Side-chain swaps in a minibinder against a HigA family antitoxin

The target is a HigA family addiction module antitoxin from Actinomycetes, or possibly one domain of it.

Target sequence: MSDFAPIHPEEILATEFLAPLGINPYKLAQATHLDQTRIGQIIKGQRAVTATTALRLSRALGTSEMFWVNLQSRYDTEVAKESEHADLDSITPLVCAADEVAPTVKVSTKVARKPNLLRHK

Starting binder sequence: MSEEEKLYKKLRKLLRKLLKVMKIDASSAQAFYAVKAINKFVEENKDKEIPIEYLEKAYDIMSDVEAQNSEQEELIEEIKEVLYELIEMQ

Computed backbone of the complex, before any changes:
């Protein structure tokens, strides 16, 4: 998942929400109950999206409650992976993947889809 | 327009449509981010040769995207079909 460049949440906000919906920063500030300076800083990438800001964006833009927090977290993770790739790859796990750890939570298993359009007997 | 160029144009169209549908359906941030990353890469490289390893990575990522309804599922499958055809042409 690290072969594509990280996408800053403000880019998603601007290109996928604000521009297509005709929402200028003033309107967003009004809808989120945040001042225009804070909105401007977020849009310019000068301020990270905090939990409280993320909730306000979710409500104003109609996304799920965790959408903006999770985008920020994903971006931060992708940036760290890109900048620290070699060092991260050198880490030897203290817990072997083959070690059995009894989970205290039920594990959901999803069936992966496979392409089958060109192969038919 | 070459067959390959037609496939890339179709790929960009399908990715844009999936992103639009995902916004309406309140899709998870992880799925949206993954599709947007592919979309941005393909758009930024529309006038360049895209190496096969990126097409293969995009196919793997699309295979792991969780559809929230049948419309998303159909778009994901169409995108994977186009990616598969592009990979086969390399």
């Amino acid at each position: 998942m690290s072969d594509f460049a990280p996408i800053h949440p403000e880019e998603i906000l601007a290109t996928e929400f604000l521009a297509p919906l005709g929402i200028n920063p003033y309107k967003l500030a009004q809808a989120t109950h945040l001042d225009q300076t804070r909105i401007g800083q977020i849009i310019k990438g000068q301020r990270a999206v905090t939990a409280t800001t993320a909730l306000r964006l979710s409500r104003a833009l109609g996304t799920s409650e965790m959408f903006w927090v999770n985008l920020q977290s994903r971006y931060d993770t992708e940036v760290a992976k890109e900048s620290e790739h070699a060092d991260l790859d050198s880490i030897t796990p203290l817990v072997c993947a083959a070690d059995e750890v009894a989970p205290t939570v039920k594990v959901s298993t999803k069936v992966a889809r496979k392409p089958n359009l060109l192969r038919h007997k | 327009m070459s067959e390959e160029e037609k496939l890339y144009k179709k790929l960009r169209k399908l990715l844009r449509k999936l992103l639009k549908v995902m916004k309406i359906d309140a899709s998870s941030a992880q799925a949206f981010y993954a599709v947007k990353a592919i979309n941005k890469f393909v758009e930024e490289n529309k006038d360049k040769e895209i190496p096969i390893e990126y097409l293969e990575k995009a196919y793997d990522i699309m295979s792991d995207v969780e559809a929230q309804n049948s419309e998303q599922e159909e778009l994901i499958e169409e995108i994977k079909e186009v990616l598969y055809e592009l990979i086969e042409m390399q």

All structures and effects on binding described here are computed predictions, not measurements.

Step 1 makes Ala29Ile + Ala37Phe in the binder, and predicted binding is greatly reduced. In the starting design, Ala29 rests against target Phe67, Asn70 and Leu71, while Ala37 only grazes target Phe4 and Ile7. The variant has no reliable pose, so its contacts cannot be read. One or both larger side chains may crowd the second helix off the target. The starting design remains the parent sequence.

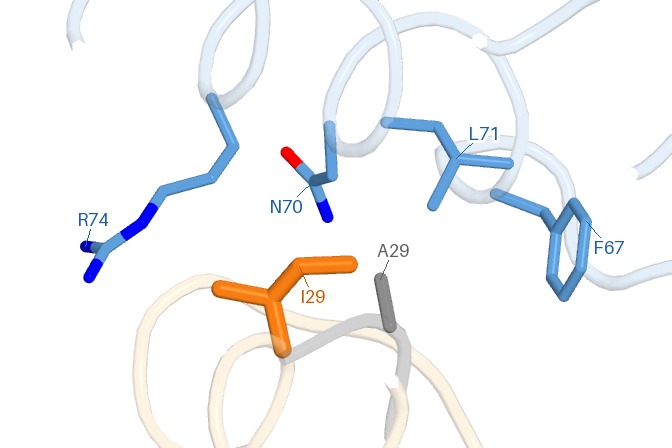
Ala29Ile near target Phe67, Asn70, Leu71 and Arg74, with the old side chain gray, the new one orange and target residues blue. These views use one predicted model apiece and draw its polar contacts as dashes; the text goes by what most predictions agree on, which may be fewer bonds.

Step 2, Lys36Tyr + Glu53Ser, is expected to enhance affinity. Binder Lys36 lies against target Ile7 and forms a salt bridge with Glu16. Tyrosine gives up that charge pairing but covers target Ile7, Glu11, Ile12 and Glu16, and hydrogen bonds to Glu11 and Thr15. Binder Ser53 only brushes target Ser2, and the pose shifts. The ring's broader coverage is a plausible source of the gain, though the swaps are not separated. Both enter the parent sequence.

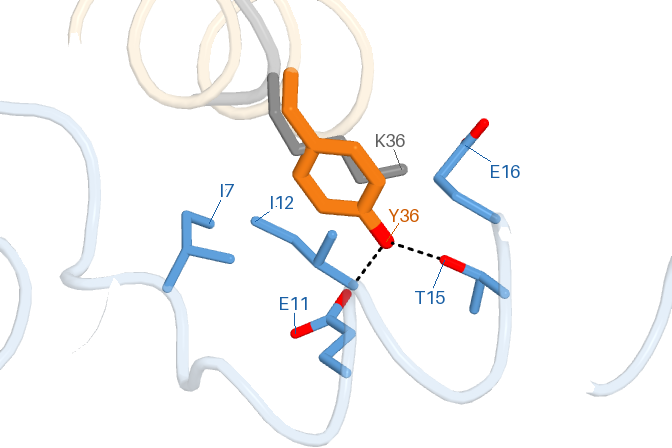
Lys36Tyr beside target Ile7, Glu11, Ile12, Thr15 and Glu16.

In step 3, Phe32Tyr + Tyr36Lys brings a large predicted loss. Binder Phe32 nestles against target Ile12, Glu16 and Phe67, whereas Tyr32 hydrogen bonds to Glu16 and leaves Ile12. Lys36 recovers its salt bridge but lacks the ring's reach. The pose moves, and binder Lys23 loses its own salt bridge to target Glu16. Reduced nonpolar contact around Ile12 may link the two swaps, and neither is kept.

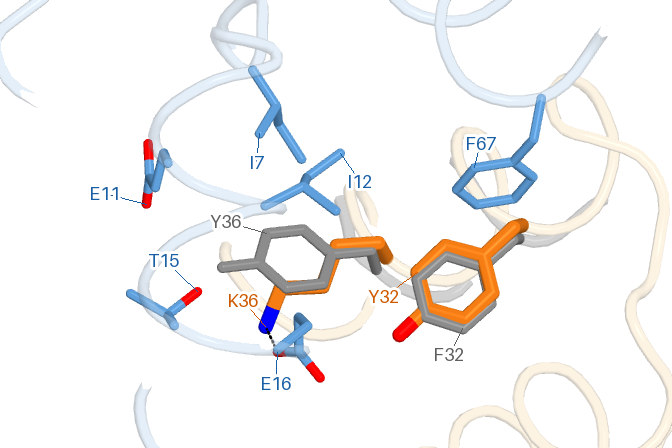
Tyr36Lys and Phe32Tyr with target Ile7, Glu11, Ile12, Thr15, Glu16 and Phe67.

With Tyr33Gln + Ala37Pro in step 4, the modelled interface deteriorates sharply. In the parent sequence, Tyr33 hydrogen bonds to the backbone of target Ile7 and lies against Ile7, Leu71, Arg74 and Glu78, while Ala37 also touches Ile7. No dependable pose emerges for the variant. Glutamine lacks the aromatic surface and proline tends to disrupt a helix, so either could be responsible. Both are dropped.

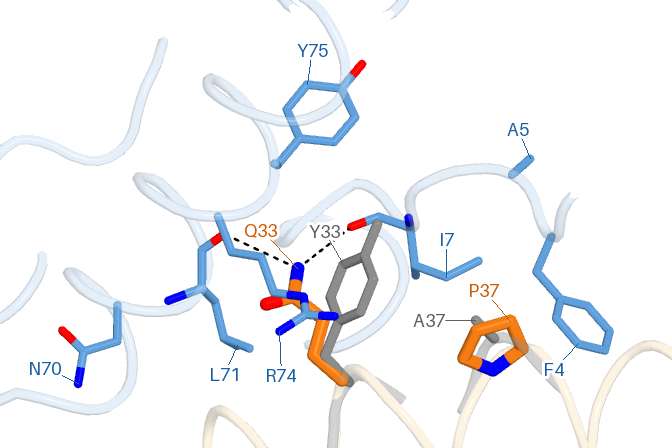
Tyr33Gln and Ala37Pro among target Phe4, Ala5, Ile7, Asn70, Leu71, Arg74 and Tyr75.

Step 5 introduces Lys57Met + Lys80Phe, and the variant is predicted to bind worse. Lys57, in the binder's third helix, pairs with target Asp3 and touches Phe4. Methionine contacts target Ser2, Asp3 and Phe4 but cannot form a salt bridge. Binder Phe80 finds target Arg113 as the pose shifts. The added contacts may not repay the lost charge pairing, and the parent sequence stands.

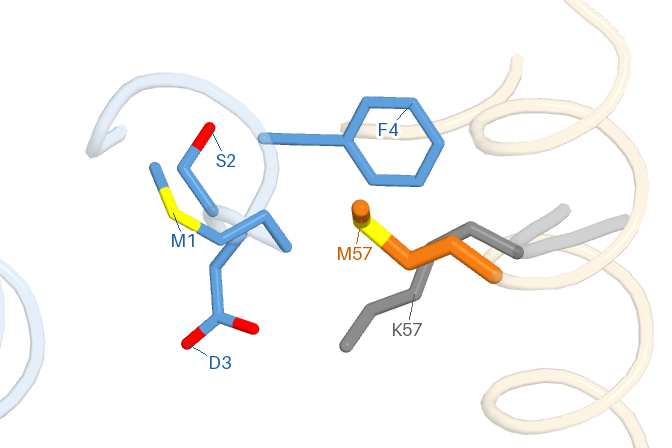
Lys57Met beside target Met1, Ser2, Asp3 and Phe4.

Step 6 tries Ala26Lys + Asn39Lys, and predicted binding is improved. Neither original residue makes steady contact with the target. Lys26, in a binder loop, now skims target Gly62, Thr63 and Ser64, and Lys39, in the second helix, forms a salt bridge with target Glu16. Restoring a positive partner that Glu16 lost in step 2 seems the likelier contribution, although neither lysine is tested alone. Both are carried into the parent sequence.

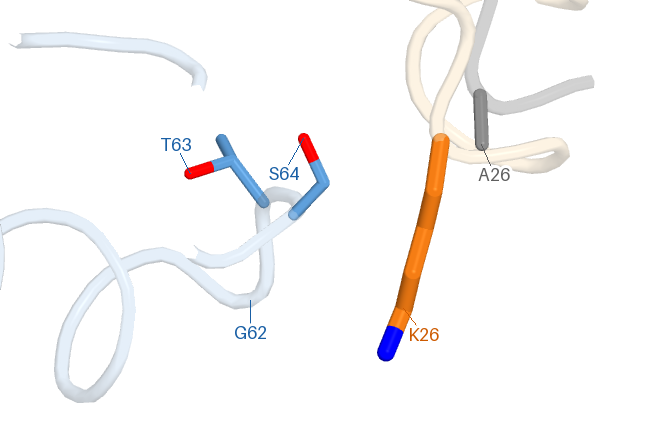
Ala26Lys near target Gly62, Thr63 and Ser64.

Step 7, Phe32Tyr + Lys57Ile, is expected to reduce affinity. Binder Tyr32 again gains a hydrogen bond to target Glu16 and loses Ile12 in a shifted pose. Ile57 touches target Asp3 and Phe4, just as Lys57 does in the current parent sequence. The repeat suggests that a hydroxyl at position 32 draws the ring away from a useful nonpolar contact, but the swap at 57 could share the blame. Neither is retained.

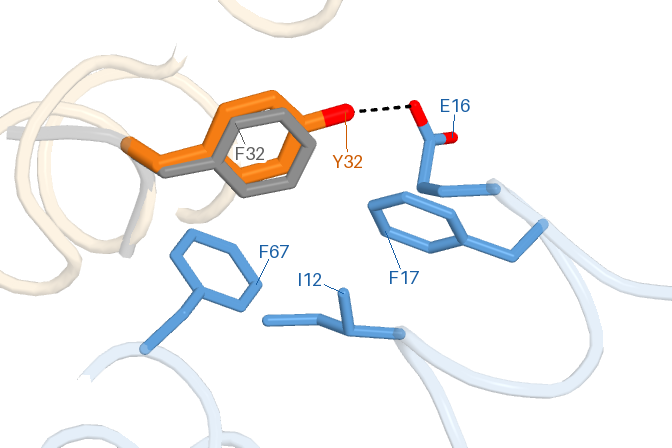
Phe32Tyr with target Ile12, Glu16, Phe17 and Phe67.

For step 8, Tyr33His + Glu56Val, predicted binding is reduced. Binder His33 still touches target Ile7, Leu71 and Arg74, and hydrogen bonds to Arg74, but it loses Glu78 and the hydrogen bond to the Ile7 backbone. Binder Gln30 also lets go of target Arg74, while position 56 stays clear of the target. Histidine is probably too short to span the site as tyrosine does. The parent sequence is kept.

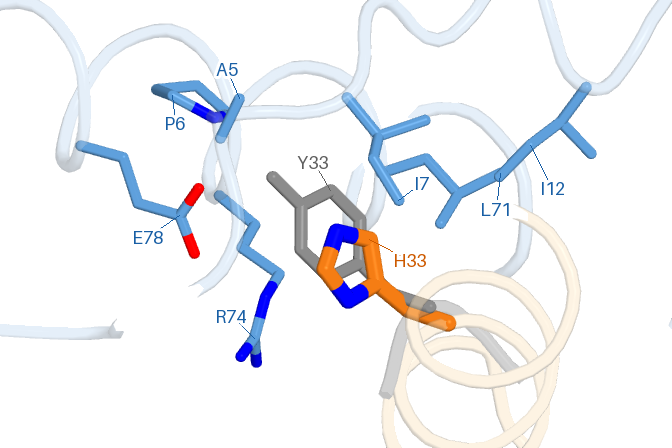
Tyr33His among target Ala5, Pro6, Ile7, Ile12, Leu71, Arg74 and Glu78.

Step 9 combines Lys40Arg + Tyr54Asn and leaves predicted binding essentially unchanged. Binder Arg40 preserves the salt bridge to target Glu11, adds contact with Ile7 and hydrogen bonds to the backbone of Ala5. Meanwhile, Asn54 barely reaches target Asp3 and Phe4, which Tyr54 rests on, and binder Ile38 leaves Phe4. The changes may offset each other, or both may matter little. They are not adopted.

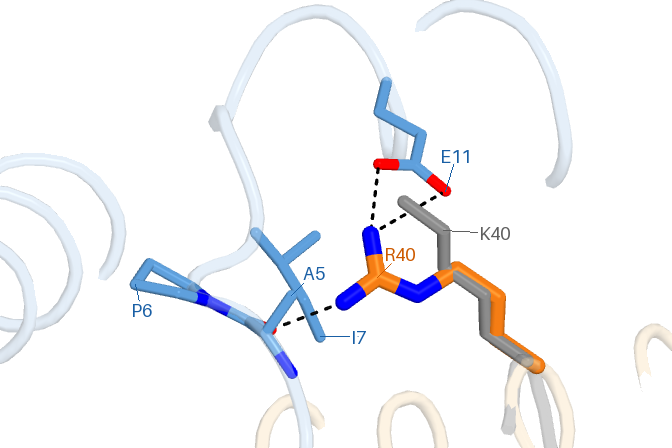
Lys40Arg beside target Ala5, Pro6, Ile7 and Glu11.

Gln30Asn + Tyr84Glu, in step 10, makes no appreciable difference to predicted affinity. The shorter Asn30 keeps the hydrogen bond to target Arg74 but no longer lies along that side chain. Binder position 84 has no steady target contact in either form. Either amide appears able to serve Arg74, and the parent sequence stays as it is.

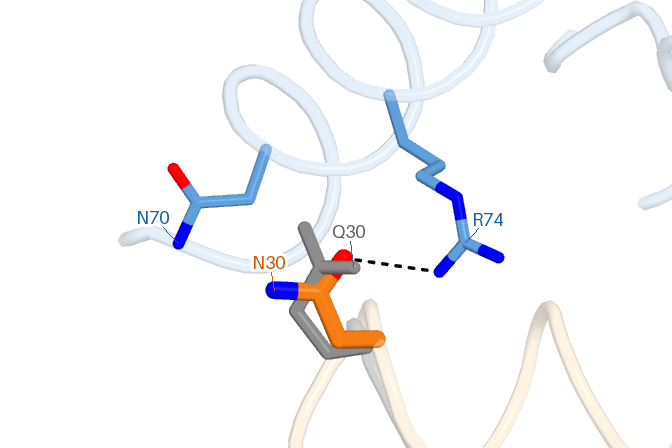
Gln30Asn near target Asn70 and Arg74.

Step 11 makes Tyr36Phe + Tyr59Trp, and the variant is predicted to bind about as well as the parent sequence. Binder Phe36 covers the same target Ile7, Glu11, Ile12 and Glu16, without the hydrogen bonds to Glu11 and Thr15. Trp59 loses the contact that Tyr59 has with target Arg119. This suggests that the ring at position 36 matters more than its hydroxyl, and that the Arg119 contact is dispensable. Neither swap goes forward.

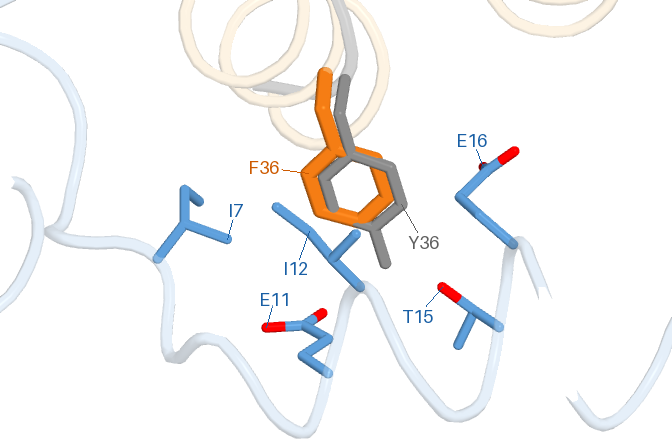
Tyr36Phe beside target Ile7, Glu11, Ile12, Thr15 and Glu16.

In step 12, Ala37Pro + Lys40Leu greatly reduces predicted binding. Binder Pro37 touches target Phe4 and Ile7, but Leu40 cannot keep the salt bridge to Glu11. In the altered pose, binder Glu44 sits close to that same negative side chain, Gln30 loses its hydrogen bond to target Arg74, and Tyr33 and Tyr36 each shed contact. A distorted helix and an unpartnered Glu11 could both contribute. The pair is discarded.

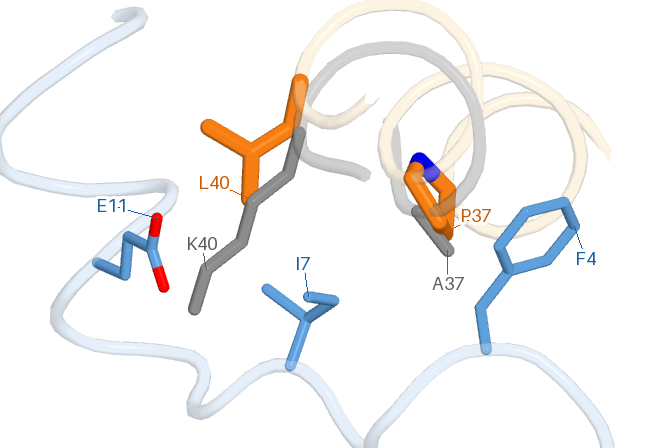
Ala37Pro and Lys40Leu with target Phe4, Ile7 and Glu11.

Step 13 tests Glu56Thr + Ile61His, with a large predicted loss. Binder Ile61 normally rests on target Phe4. In a rearranged complex, His61 instead hydrogen bonds to target Arg74 and Thr56 meets Val111. Binder Tyr33 picks up target Phe4 and Tyr75, while Lys23 loses its hold on Glu16 and Phe17. Placing a polar residue in the nonpolar patch around Phe4 may unsettle the whole pose, though the swaps are not separated. The parent sequence remains.

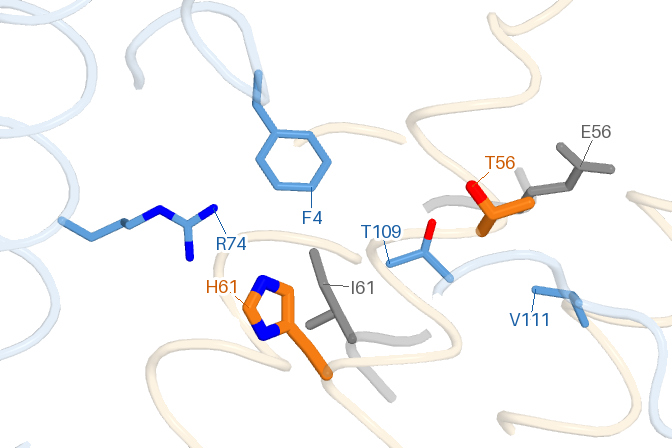
Ile61His and Glu56Thr with target Phe4, Arg74, Thr109 and Val111, the old binder laid onto the new pose.

Step 14, Lys26Val + Ala29Leu, is expected to reduce affinity substantially. Binder Val26 reaches target Phe67, and Leu29 touches the same Phe67, Asn70 and Leu71 as alanine. The damage appears nearby: binder Gln30 loses its hydrogen bond to target Arg74, Tyr33 leaves Leu71 and Glu78, and Glu44 approaches the like-charged Glu11. Leucine may act as a wedge that lifts its neighbors, although losing Lys26 could also count. Neither swap is kept.

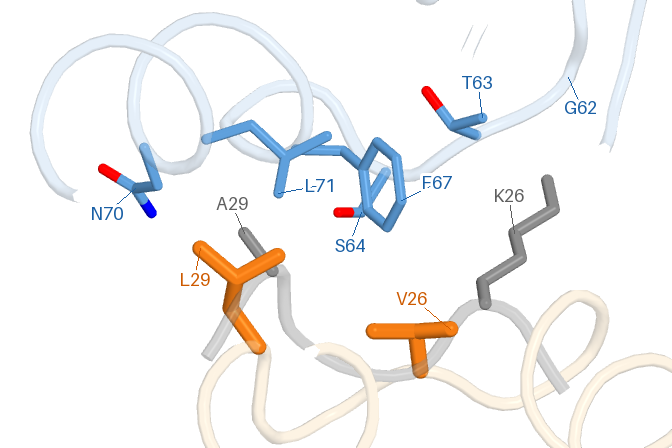
Ala29Leu and Lys26Val near target Gly62, Thr63, Ser64, Phe67, Asn70 and Leu71.

With Ala29Tyr + Glu88Asp in step 15, the modelled interface deteriorates. Binder Tyr29 extends its contacts to target Arg74, while position 88 remains away from the target. Again the Gln30 hydrogen bond to Arg74 disappears, Tyr33 leaves target Glu78 and binder Glu44 nears Glu11. Enlarging position 29 seems to disturb its neighbors, but tyrosine fares less badly than the isoleucine and leucine variants, so size alone does not set the cost. The parent sequence is retained.

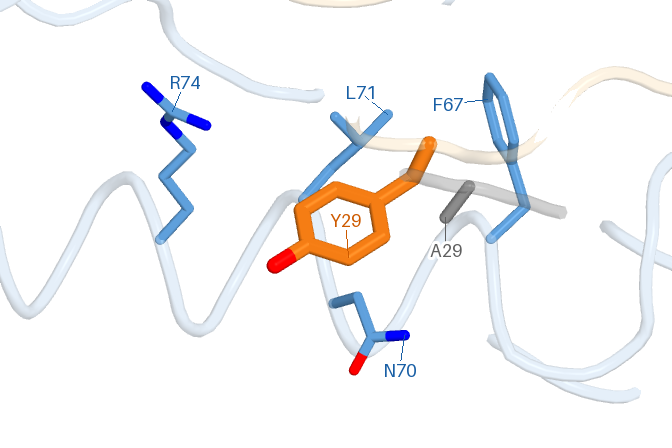
Ala29Tyr against target Phe67, Asn70, Leu71 and Arg74.

Step 16 pairs Lys40Arg + Tyr54Phe, and the variant is predicted to bind worse. Binder Arg40 makes the same contacts as in step 9, while Phe54 keeps target Phe4 but loses Asp3, and the pose shifts. The two variants differ only at position 54, which points to phenylalanine as the liability. A polar group beside Asp3, offered by both tyrosine and asparagine, may help hold the pose. These swaps are dropped.

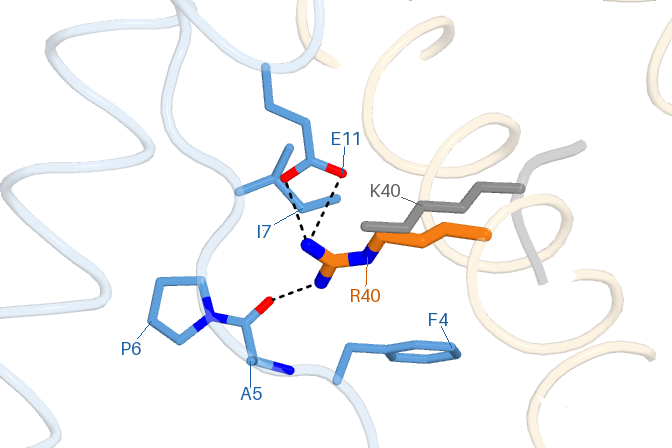
Lys40Arg with target Phe4, Ala5, Pro6, Ile7 and Glu11.

The best design overall is the one from step 6, carrying Ala26Lys + Lys36Tyr + Asn39Lys + Glu53Ser. It is predicted to bind better than the starting design, with a confidently modelled interface.

Final binder sequence: MSEEEKLYKKLRKLLRKLLKVMKIDKSSAQAFYAVYAIKKFVEENKDKEIPISYLEKAYDIMSDVEAQNSEQEELIEEIKEVLYELIEMQ

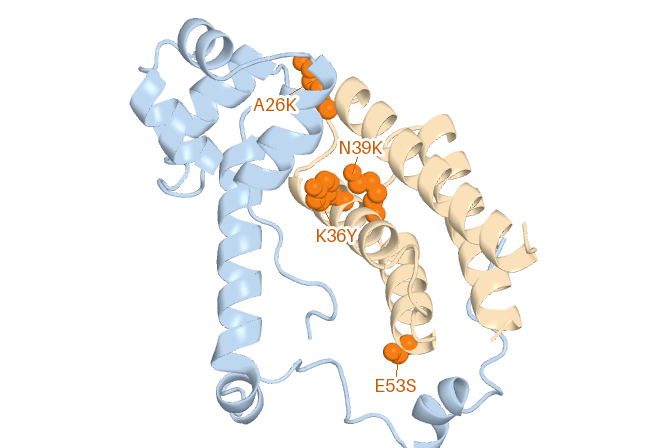
The whole final complex, with the target pale blue, the binder pale orange and side chains that differ from the start as orange spheres.

For this target, the predictions favor an intact second helix presenting aromatic rings to the surface formed by target Ile7, Ile12, Phe67 and Leu71. The preferred binder residues are phenylalanine at 32, tyrosine at 33, where it reaches the Ile7 backbone, and tyrosine or phenylalanine at 36. Alanine suits the close approaches at 29 and 37, and glutamine or asparagine at 30 supplies a hydrogen bond to target Arg74.

Around that core, the favored designs meet target Glu16 with binder Lys23 and Lys39, and target Glu11 with lysine or arginine at 40. They surround target Phe4 with nonpolar binder Ile38, Phe41 and Ile61, and keep Tyr54 and Lys57 beside Asp3. Since the swaps come in pairs, these preferences are inferences. The predictions argue against bulk at 29, proline or a large ring at 37, tyrosine at 32, shorter residues at 33, phenylalanine at 54, histidine at 61 and removing the positive charge at 40 or 57. An added contact is a poor trade when it displaces the rings and salt bridges already in place.